Q: The target is the UPF0336 protein CMM_2793 from Clavibacter michiganensis subsp. michiganensis, with this sequence: MPVNPELQGRVLPAAAPYLVGREKVREFARAVGATHPVHLDPEAARAAGHADVVAPSTFPVVLQAMTVTQLLAEPDTGIDYSRVVHGEQAFTYTRPVVAGDELTATLTVTKVATLGGNAMVTAESAMVDGSGAHVVTAVSTLVVRGDDA

The starting design is a 94-residue minibinder: GPVYFVYQKVEGPDGLTYRVRWLSEGGDPDDPGFTEEEISALFAIRDRILREATDEESAVRVAREIQEEYTPPTASPEEKQFIIFFILFFYLMR

Predicted structure:
């Protein structure tokens, strides 16, 4: 089943709000080797001007994983994740994510393109805080292999 | 030709961007597409991950081996961490 070209431009319903937990940030930071005290120690983060520990730059993947899972659950996408490779990941920040943020992510499929026998799907999730202010946008570029690739 | 993980950290009008992409040597990181060679190499990496990463420990080990193989040795610790994460995200999403 080929990737559905009508996905281009589709905006999914907003994902459930995600509360950024201090212990989750610390756990994530240790797992990725982000050892700067602002990721681990709230007093260090406050001394640097943040309300609480600062999530590492890759942390928004937690929300992007939720929105991509939501996309894969859509009917008739033609996306078989067993045939997907991840060609690019980007995060563009208005401000850092800190523990205590409650973030809502909304995924848009911004591009569906054909690359020979494969398809390229660009998934963009904008993440806003409780006031509706933008915090970070995550963009994943996925390449989907065709059946005979 | 050789293919690499390319890391960029760029301050722009929309904010600070952290970016990793797969790219052939001499390729344009701003080109939105991928060549057949780049795609084939990525699928070979995926197949290796699926074959060798059978638990969390082996997944981390395989990701580090792939990062070291496909990243210049002068990469900063931040660059290496982002690339390892990028490889592991692919694993986590399967």

Where does it sit?

A: Its second strand pairs with the target strand running through Gly87, Gln89 and Phe91. Its first helix and the preceding loop cover target Val85, Met120 and Val143, while its third helix lies against target Thr58, Val61 and His86. All structures and binding outcomes here are computational estimates, not measurements.

Q: Consider Phe34Trp + Leu42Phe + Phe82Leu in the binder. Does it raise, lower, or preserve binding?

A: It lowers predicted binding sharply, so the start stays. In the loop, Trp34 adds contacts with target Glu88 and Thr141, and in the first helix Phe42 still meets target Val85. In the third helix, Leu82 loses the ring's packing against target Thr58 and Phe91. That loss or the added bulk could be responsible.

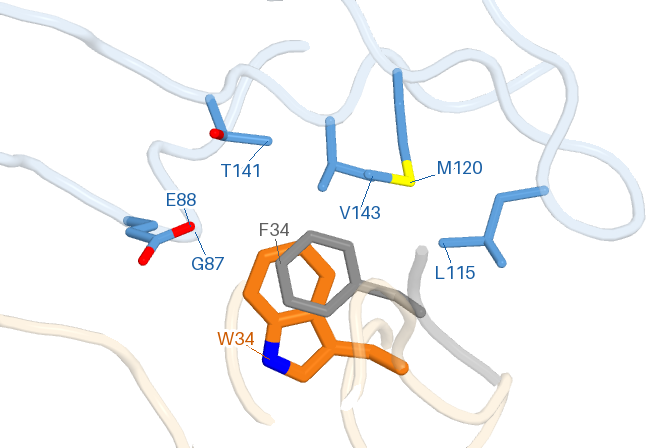
Phe34Trp near target Gly87, Met120 and Val143, with the old side chain gray, the new one orange and target residues blue. Here and below, any dashes link polar atoms that lie close in one sampled model; the text follows the consensus of the predictions, so the two can differ.

Q: Verdict on Gln81Glu + Phe85Met?

A: Beneficial in the predictions, making this the best design so far. In the third helix, Glu81 trades a hydrogen bond to the backbone of target Gly33 for packing there and on target Ala34. Met85 keeps target Thr58 and Val61 and also reaches Gln89 and Phe91, perhaps because a flexible chain fits well between helix and strand.

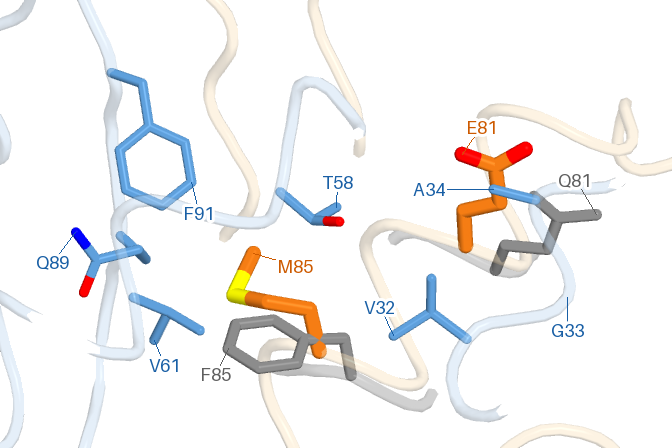
Gln81Glu + Phe85Met with target Gly33, Ala34, Thr58, Val61, Gln89 and Phe91.

Q: Is Ser40Asp + Glu56Phe + Phe90Met something I'd regret ordering, binding-wise?

A: Not really; predicted binding is about unchanged, and the variant is set aside. In the first helix, Asp40 turns a hydrogen bond with target Arg145 into a salt bridge, but binder Glu36 loses its own bridge there. Phe56 removes a like charge near target Glu27, and Met90 extends to target Tyr81 and Val84, without net benefit.

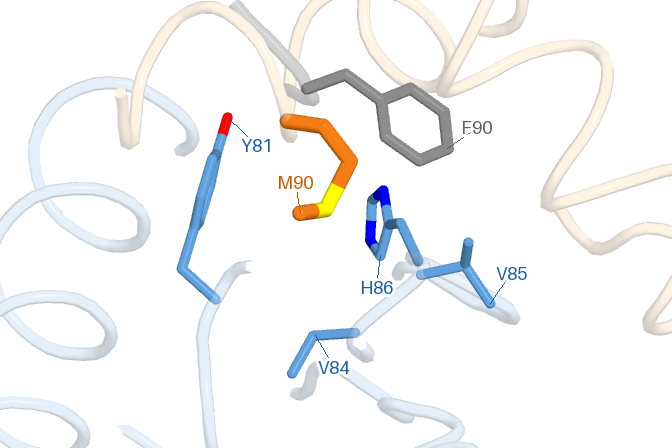
Phe90Met with target Tyr81, Val84, Val85 and His86.

Q: Will the target be bound less tightly after Glu81Asn + Phe86Thr + Met93His?

A: Yes, less tightly, as modelled, so none is kept. Asn81 only grazes target Val32 and Gly33. Thr86 meets target Gln89 where the ring covered His86 through Glu88, and His93 lets go of target Val68 and Tyr81. Thinner packing along the third helix is a plausible cause.

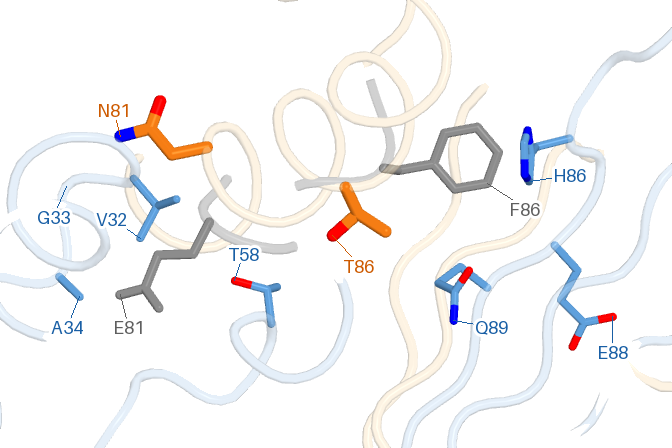
Glu81Asn + Phe86Thr with target Gly33, Ala34, His86, Glu88 and Gln89.

Q: Say whether Val20Leu + Glu81Gln + Met85Phe raises binding.

A: It doesn't; computed binding falls steeply, and the variant is dropped. Leu20 keeps the strand's backbone bond to target Gln89, and Gln81 regains its bond to target Gly33. Phe85 leaves methionine's site for target Phe28 and Val32. That displacement may hurt, though an effect of the larger Leu20 cannot be excluded.

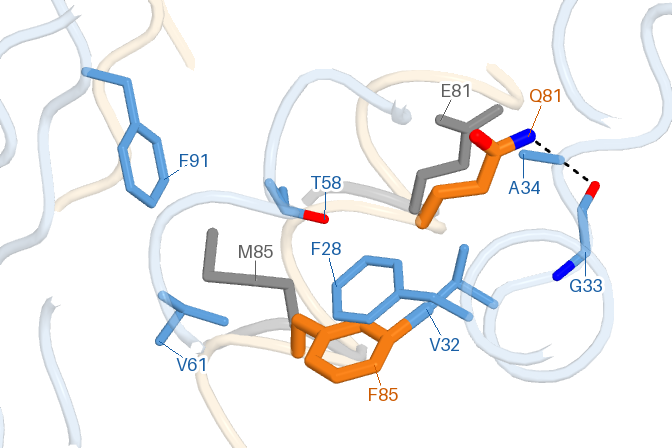
Glu81Gln + Met85Phe with target Phe28, Val32, Gly33, Thr58 and Phe91.

Q: Does Tyr18Arg + Glu56Phe + Phe89Ala improve binding?

A: Yes, slightly, in the predictions, and it becomes the best design so far. Arg18 keeps the strand pairing with target Phe91 but loses tyrosine's contacts with target Ser57 and Tyr93. Ala89 gives up most of a ring's packing around target Val61 and His86. In the second helix, Phe56 rests on target Glu27 and Ala31, replacing a negative charge near another, which may offset those losses.

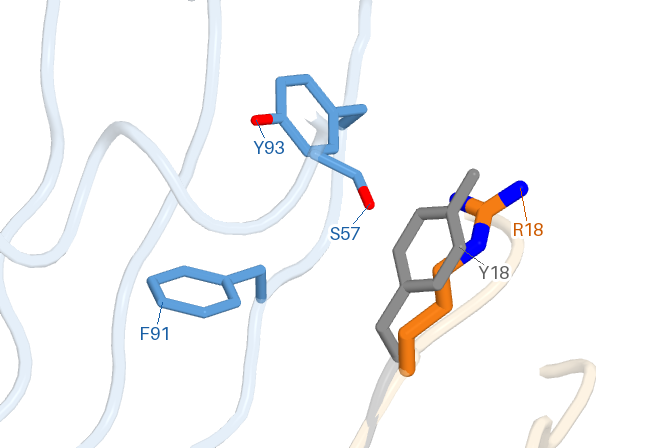
Tyr18Arg with target Ser57, Phe91 and Tyr93.

Q: Consider Ser40Asp + Phe82Tyr + Ile84Ala. Is binding raised, lowered, or preserved?

A: Preserved, as computed, so nothing carries forward. Asp40 again forms a salt bridge with target Arg145, Tyr82 adds a hydrogen bond to target Ser57, and the smaller Ala84 still touches target Val32. The new polar contacts bring no evident gain in this combination.

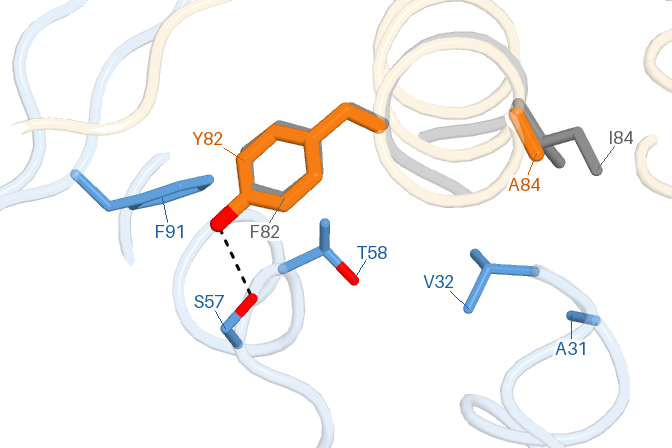
Phe82Tyr + Ile84Ala with target Val32, Ser57, Thr58 and Phe91.

Q: Verdict on Gly33Asp + Ser40Asp + Ile84Ala?

A: Neutral in the predictions, and not kept. In the binder's loop, Asp33 leans on target Leu115, which glycine hardly reaches. Asp40 and Ala84 behave as before, suggesting that a salt bridge to target Arg145 offers little over serine's hydrogen bond.

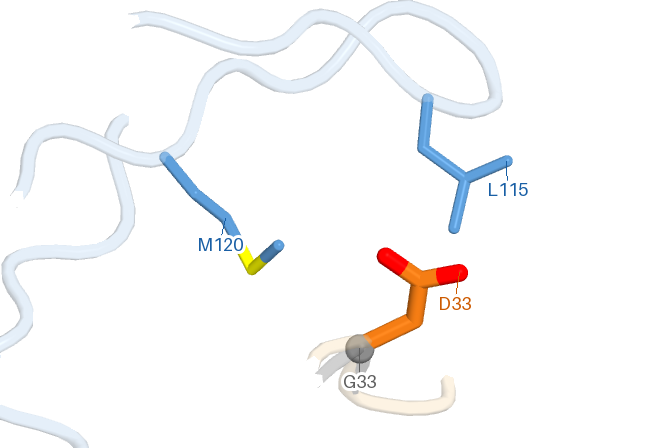
Binder Gly33Asp with target Leu115 and Met120.

Q: Would I regret ordering Thr17Phe + Arg19His + Phe34Ser?

A: Probably; predicted binding gets far worse, so it is dropped. On the strand, Phe17 trades a hydrogen bond to target Thr92 for packing on Ala90, and His19 reduces the salt bridge with target Glu88 to a hydrogen bond. Ser34 touches target Leu115 but abandons Gly87, Met120 and Val143. Uncovering that nonpolar patch may be costly, and binder Trp22 also loses its backbone bond to target Gly87.

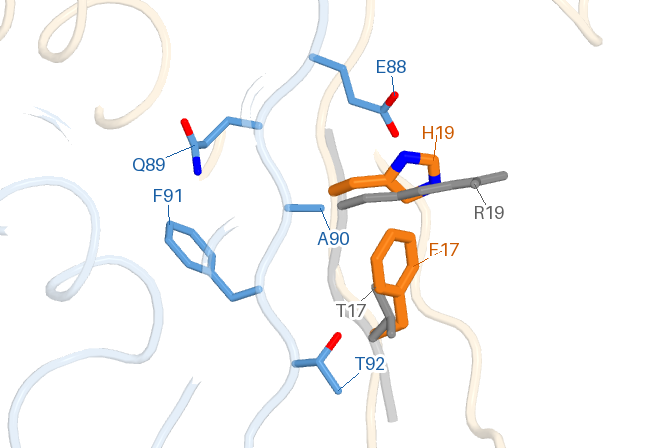
Thr17Phe + Arg19His with target Glu88, Ala90 and Thr92.

Q: Will the target be held less tightly after Leu42Met + Met85Phe + Met93Phe?

A: No, about equally tightly, as modelled, and the best design so far stands. Met42 reaches beyond target Val85 to Gly87 and Val143, while Phe93 shifts from target Val68 toward Val61 and Gln64. This time Phe85 keeps methionine's partners, so a ring seems tolerable when it occupies the same site.

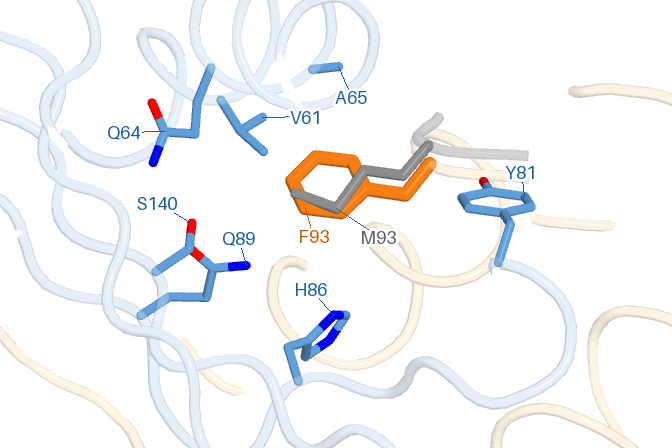
Met93Phe with target Val61, Gln64, Ala65 and Tyr81.

Q: Say whether Glu81Tyr + Phe90Gln raises binding.

A: It doesn't; it lowers predicted binding and is discarded. Tyr81 still lies against target Val32 and Thr58 but loses glutamate's hydrogen bond to the latter. Gln90 bonds to the backbone of target His86 while releasing Val85. Either loss could matter.

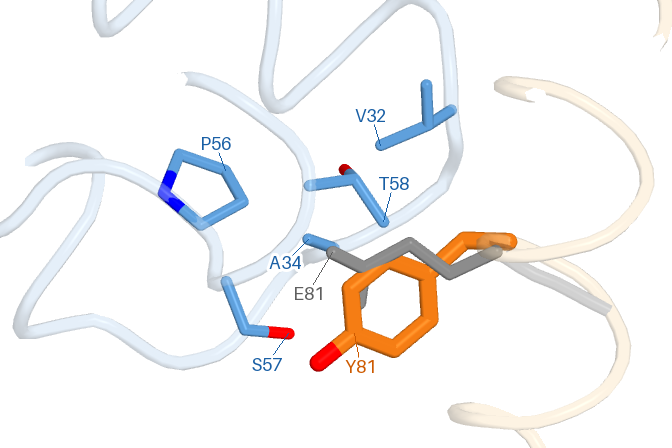
Binder Glu81Tyr with target Val32, Ala34 and Thr58.

Q: Does Glu25Arg + Glu81Gln + Met93Phe improve binding?

A: No, binding is expected to worsen, so none is retained. Binder loop position 25 has no lasting target contact either way. Gln81 keeps the hydrogen bond to target Thr58, and Phe93 spreads beyond target Ala65 and Val68 to Tyr81 and His86. Those contacts don't explain the decline, but the lost charge at binder position 81 might, as might hydrogen bonds lost elsewhere to target Asn118 and Arg145.

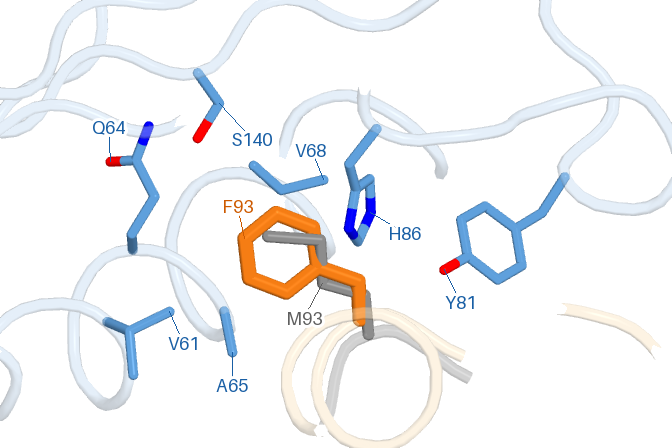
Met93Phe with target Val61, Gln64, Ala65, Val68, Tyr81 and His86.

Q: Consider Thr17Phe + Gly33Phe + Phe43Trp. Does binding rise, fall, or hold?

A: It holds in the predictions, and the variant is set aside. Phe33 adds packing around target Leu115 and Met120, while in the first helix Trp43 exchanges target Arg145 for Ser82. Phe17 again loses the bond to target Thr92, which hints that its earlier partners, His19 and Ser34, matter more to that steep drop.

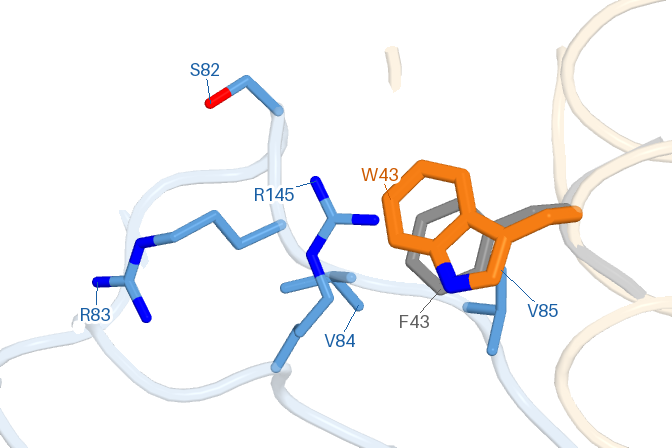
Phe43Trp with target Ser82, Arg83, Val84, Val85 and Arg145.

Q: Verdict on Trp22Leu + Gly33Asp + Phe82Tyr?

A: Beneficial, as computed, and now the best design so far. Tyr82 keeps the ring's packing on target Ser57, Thr58 and Phe91 and adds a hydrogen bond to that serine. Asp33 meets target Leu115, while Leu22 loses the strand's backbone bond to target Gly87. Tyr82 and Asp33 each appear in neutral variants, so Leu22 or the combination may be responsible; the contacts don't settle it.

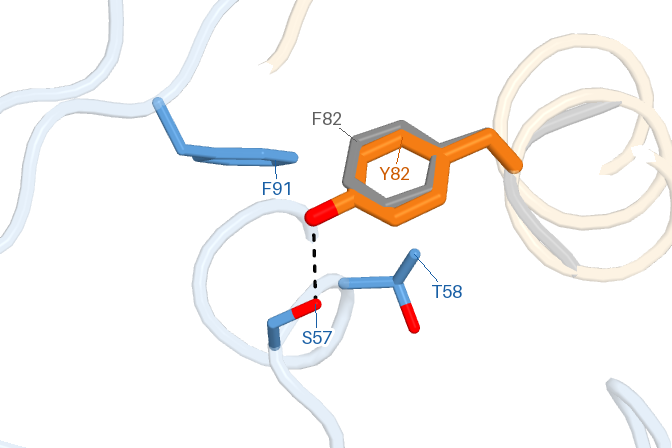
Phe82Tyr with target Ser57, Thr58 and Phe91.

Q: Is Ile84Gln + Ala89Val + Phe90Glu an order I'd regret?

A: Not really; expected binding barely moves, and nothing is kept. Gln84 stays on target Val32 and bonds to the backbone of Ala31. Val89 fills space against target Val61 and His86, and Glu90 replaces ring packing on that histidine with hydrogen bonds. Binder Arg64 loses its bonds to target Arg30 and Ala31, possibly cancelling the gains.

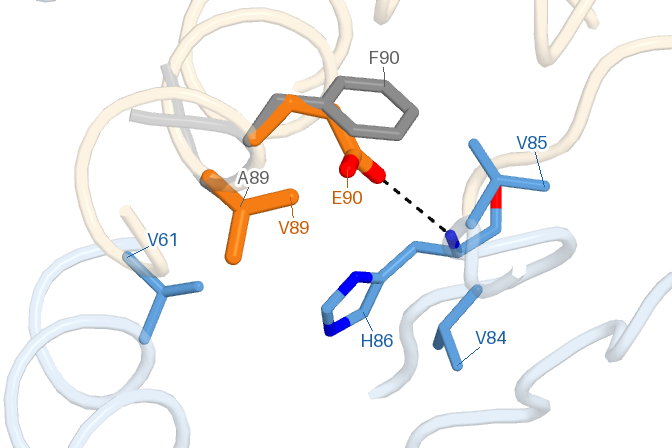
Ala89Val + Phe90Glu with target Val61, Val85 and His86.

Q: Will binding be looser after Asp14His + Val60Phe + Phe86Thr?

A: No, it is predicted to be about as tight, so the best design so far stands. Binder loop position 14 still only brushes target Thr92, and Phe60 sits on target Ala31 as valine does. Thr86 gives up most packing along target His86 through Gln89, so that ring seems dispensable here.

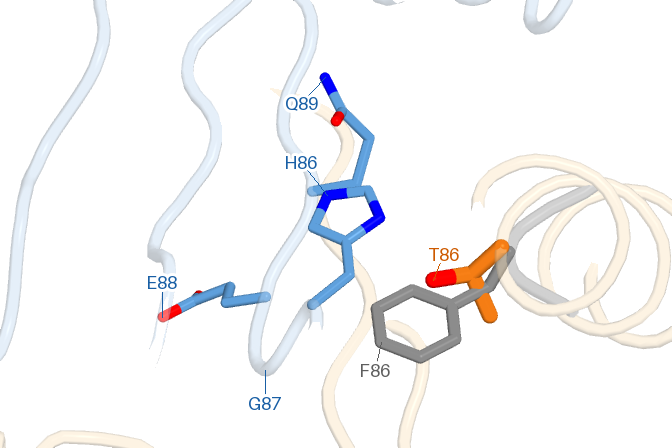
Phe86Thr with target His86, Gly87, Glu88 and Gln89.

Q: Say whether Leu16Val + Leu23Arg raises binding.

A: It doesn't; modelled binding is flat, and neither is adopted. On the binder's second strand, position 16 only skims target Phe91 through Tyr93 with either side chain, and position 23 makes no consistent contact, so there is probably little to gain or lose.

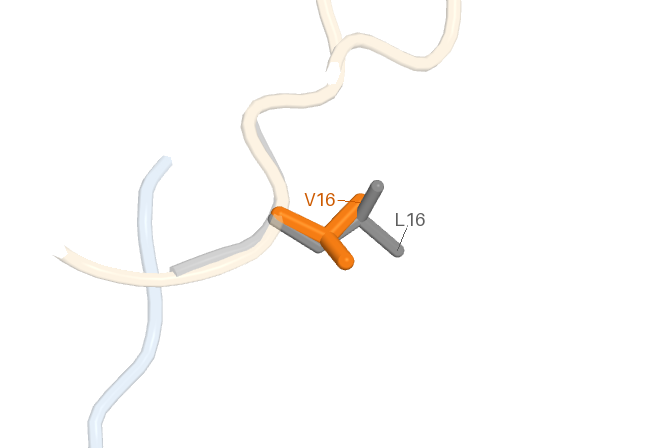
Leu16Val, with no target residue close enough to be drawn.

Q: Which design is best overall?

A: The one carrying Tyr18Arg + Trp22Leu + Gly33Asp + Glu56Phe + Gln81Glu + Phe82Tyr + Phe85Met + Phe89Ala. It is predicted to bind far better than the start, with a confidently modelled interface.

Its sequence is: GPVYFVYQKVEGPDGLTRRVRLLSEGGDPDDPDFTEEEISALFAIRDRILREATDFESAVRVAREIQEEYTPPTASPEEKEYIIMFILAFYLMR

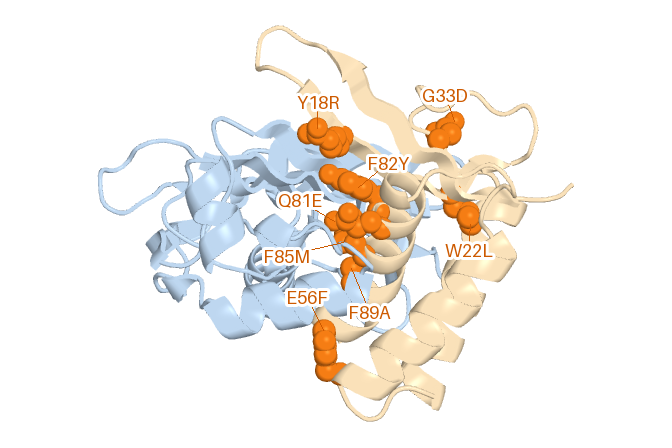
The final complex, with the target pale blue, the binder pale orange and side chains that differ from the start as orange spheres.

Q: What does this target want from a binder?

A: The predictions favor a strand paired with target Gln89 and Phe91, with binder Arg19 beside target Glu88, and binder Phe34 covering target Met120 and Val143. In the third helix, they favor Glu81 near target Thr58, an aromatic ring at 82 against target Ser57 and Phe91, and a nonpolar side chain such as methionine at 85 between target Val61 and Phe91. Phenylalanine at binder position 56 may suit target Glu27 better than another acid does.

No substitution is tested alone, so these preferences are inferences. Still, predicted binding falls in every variant that replaces binder Phe34 or Glu81, and in those with Leu82 or His19, so those are the changes to avoid. Binder positions 40, 84 and 89 look more permissive, and extra contacts alone don't reliably improve the prediction.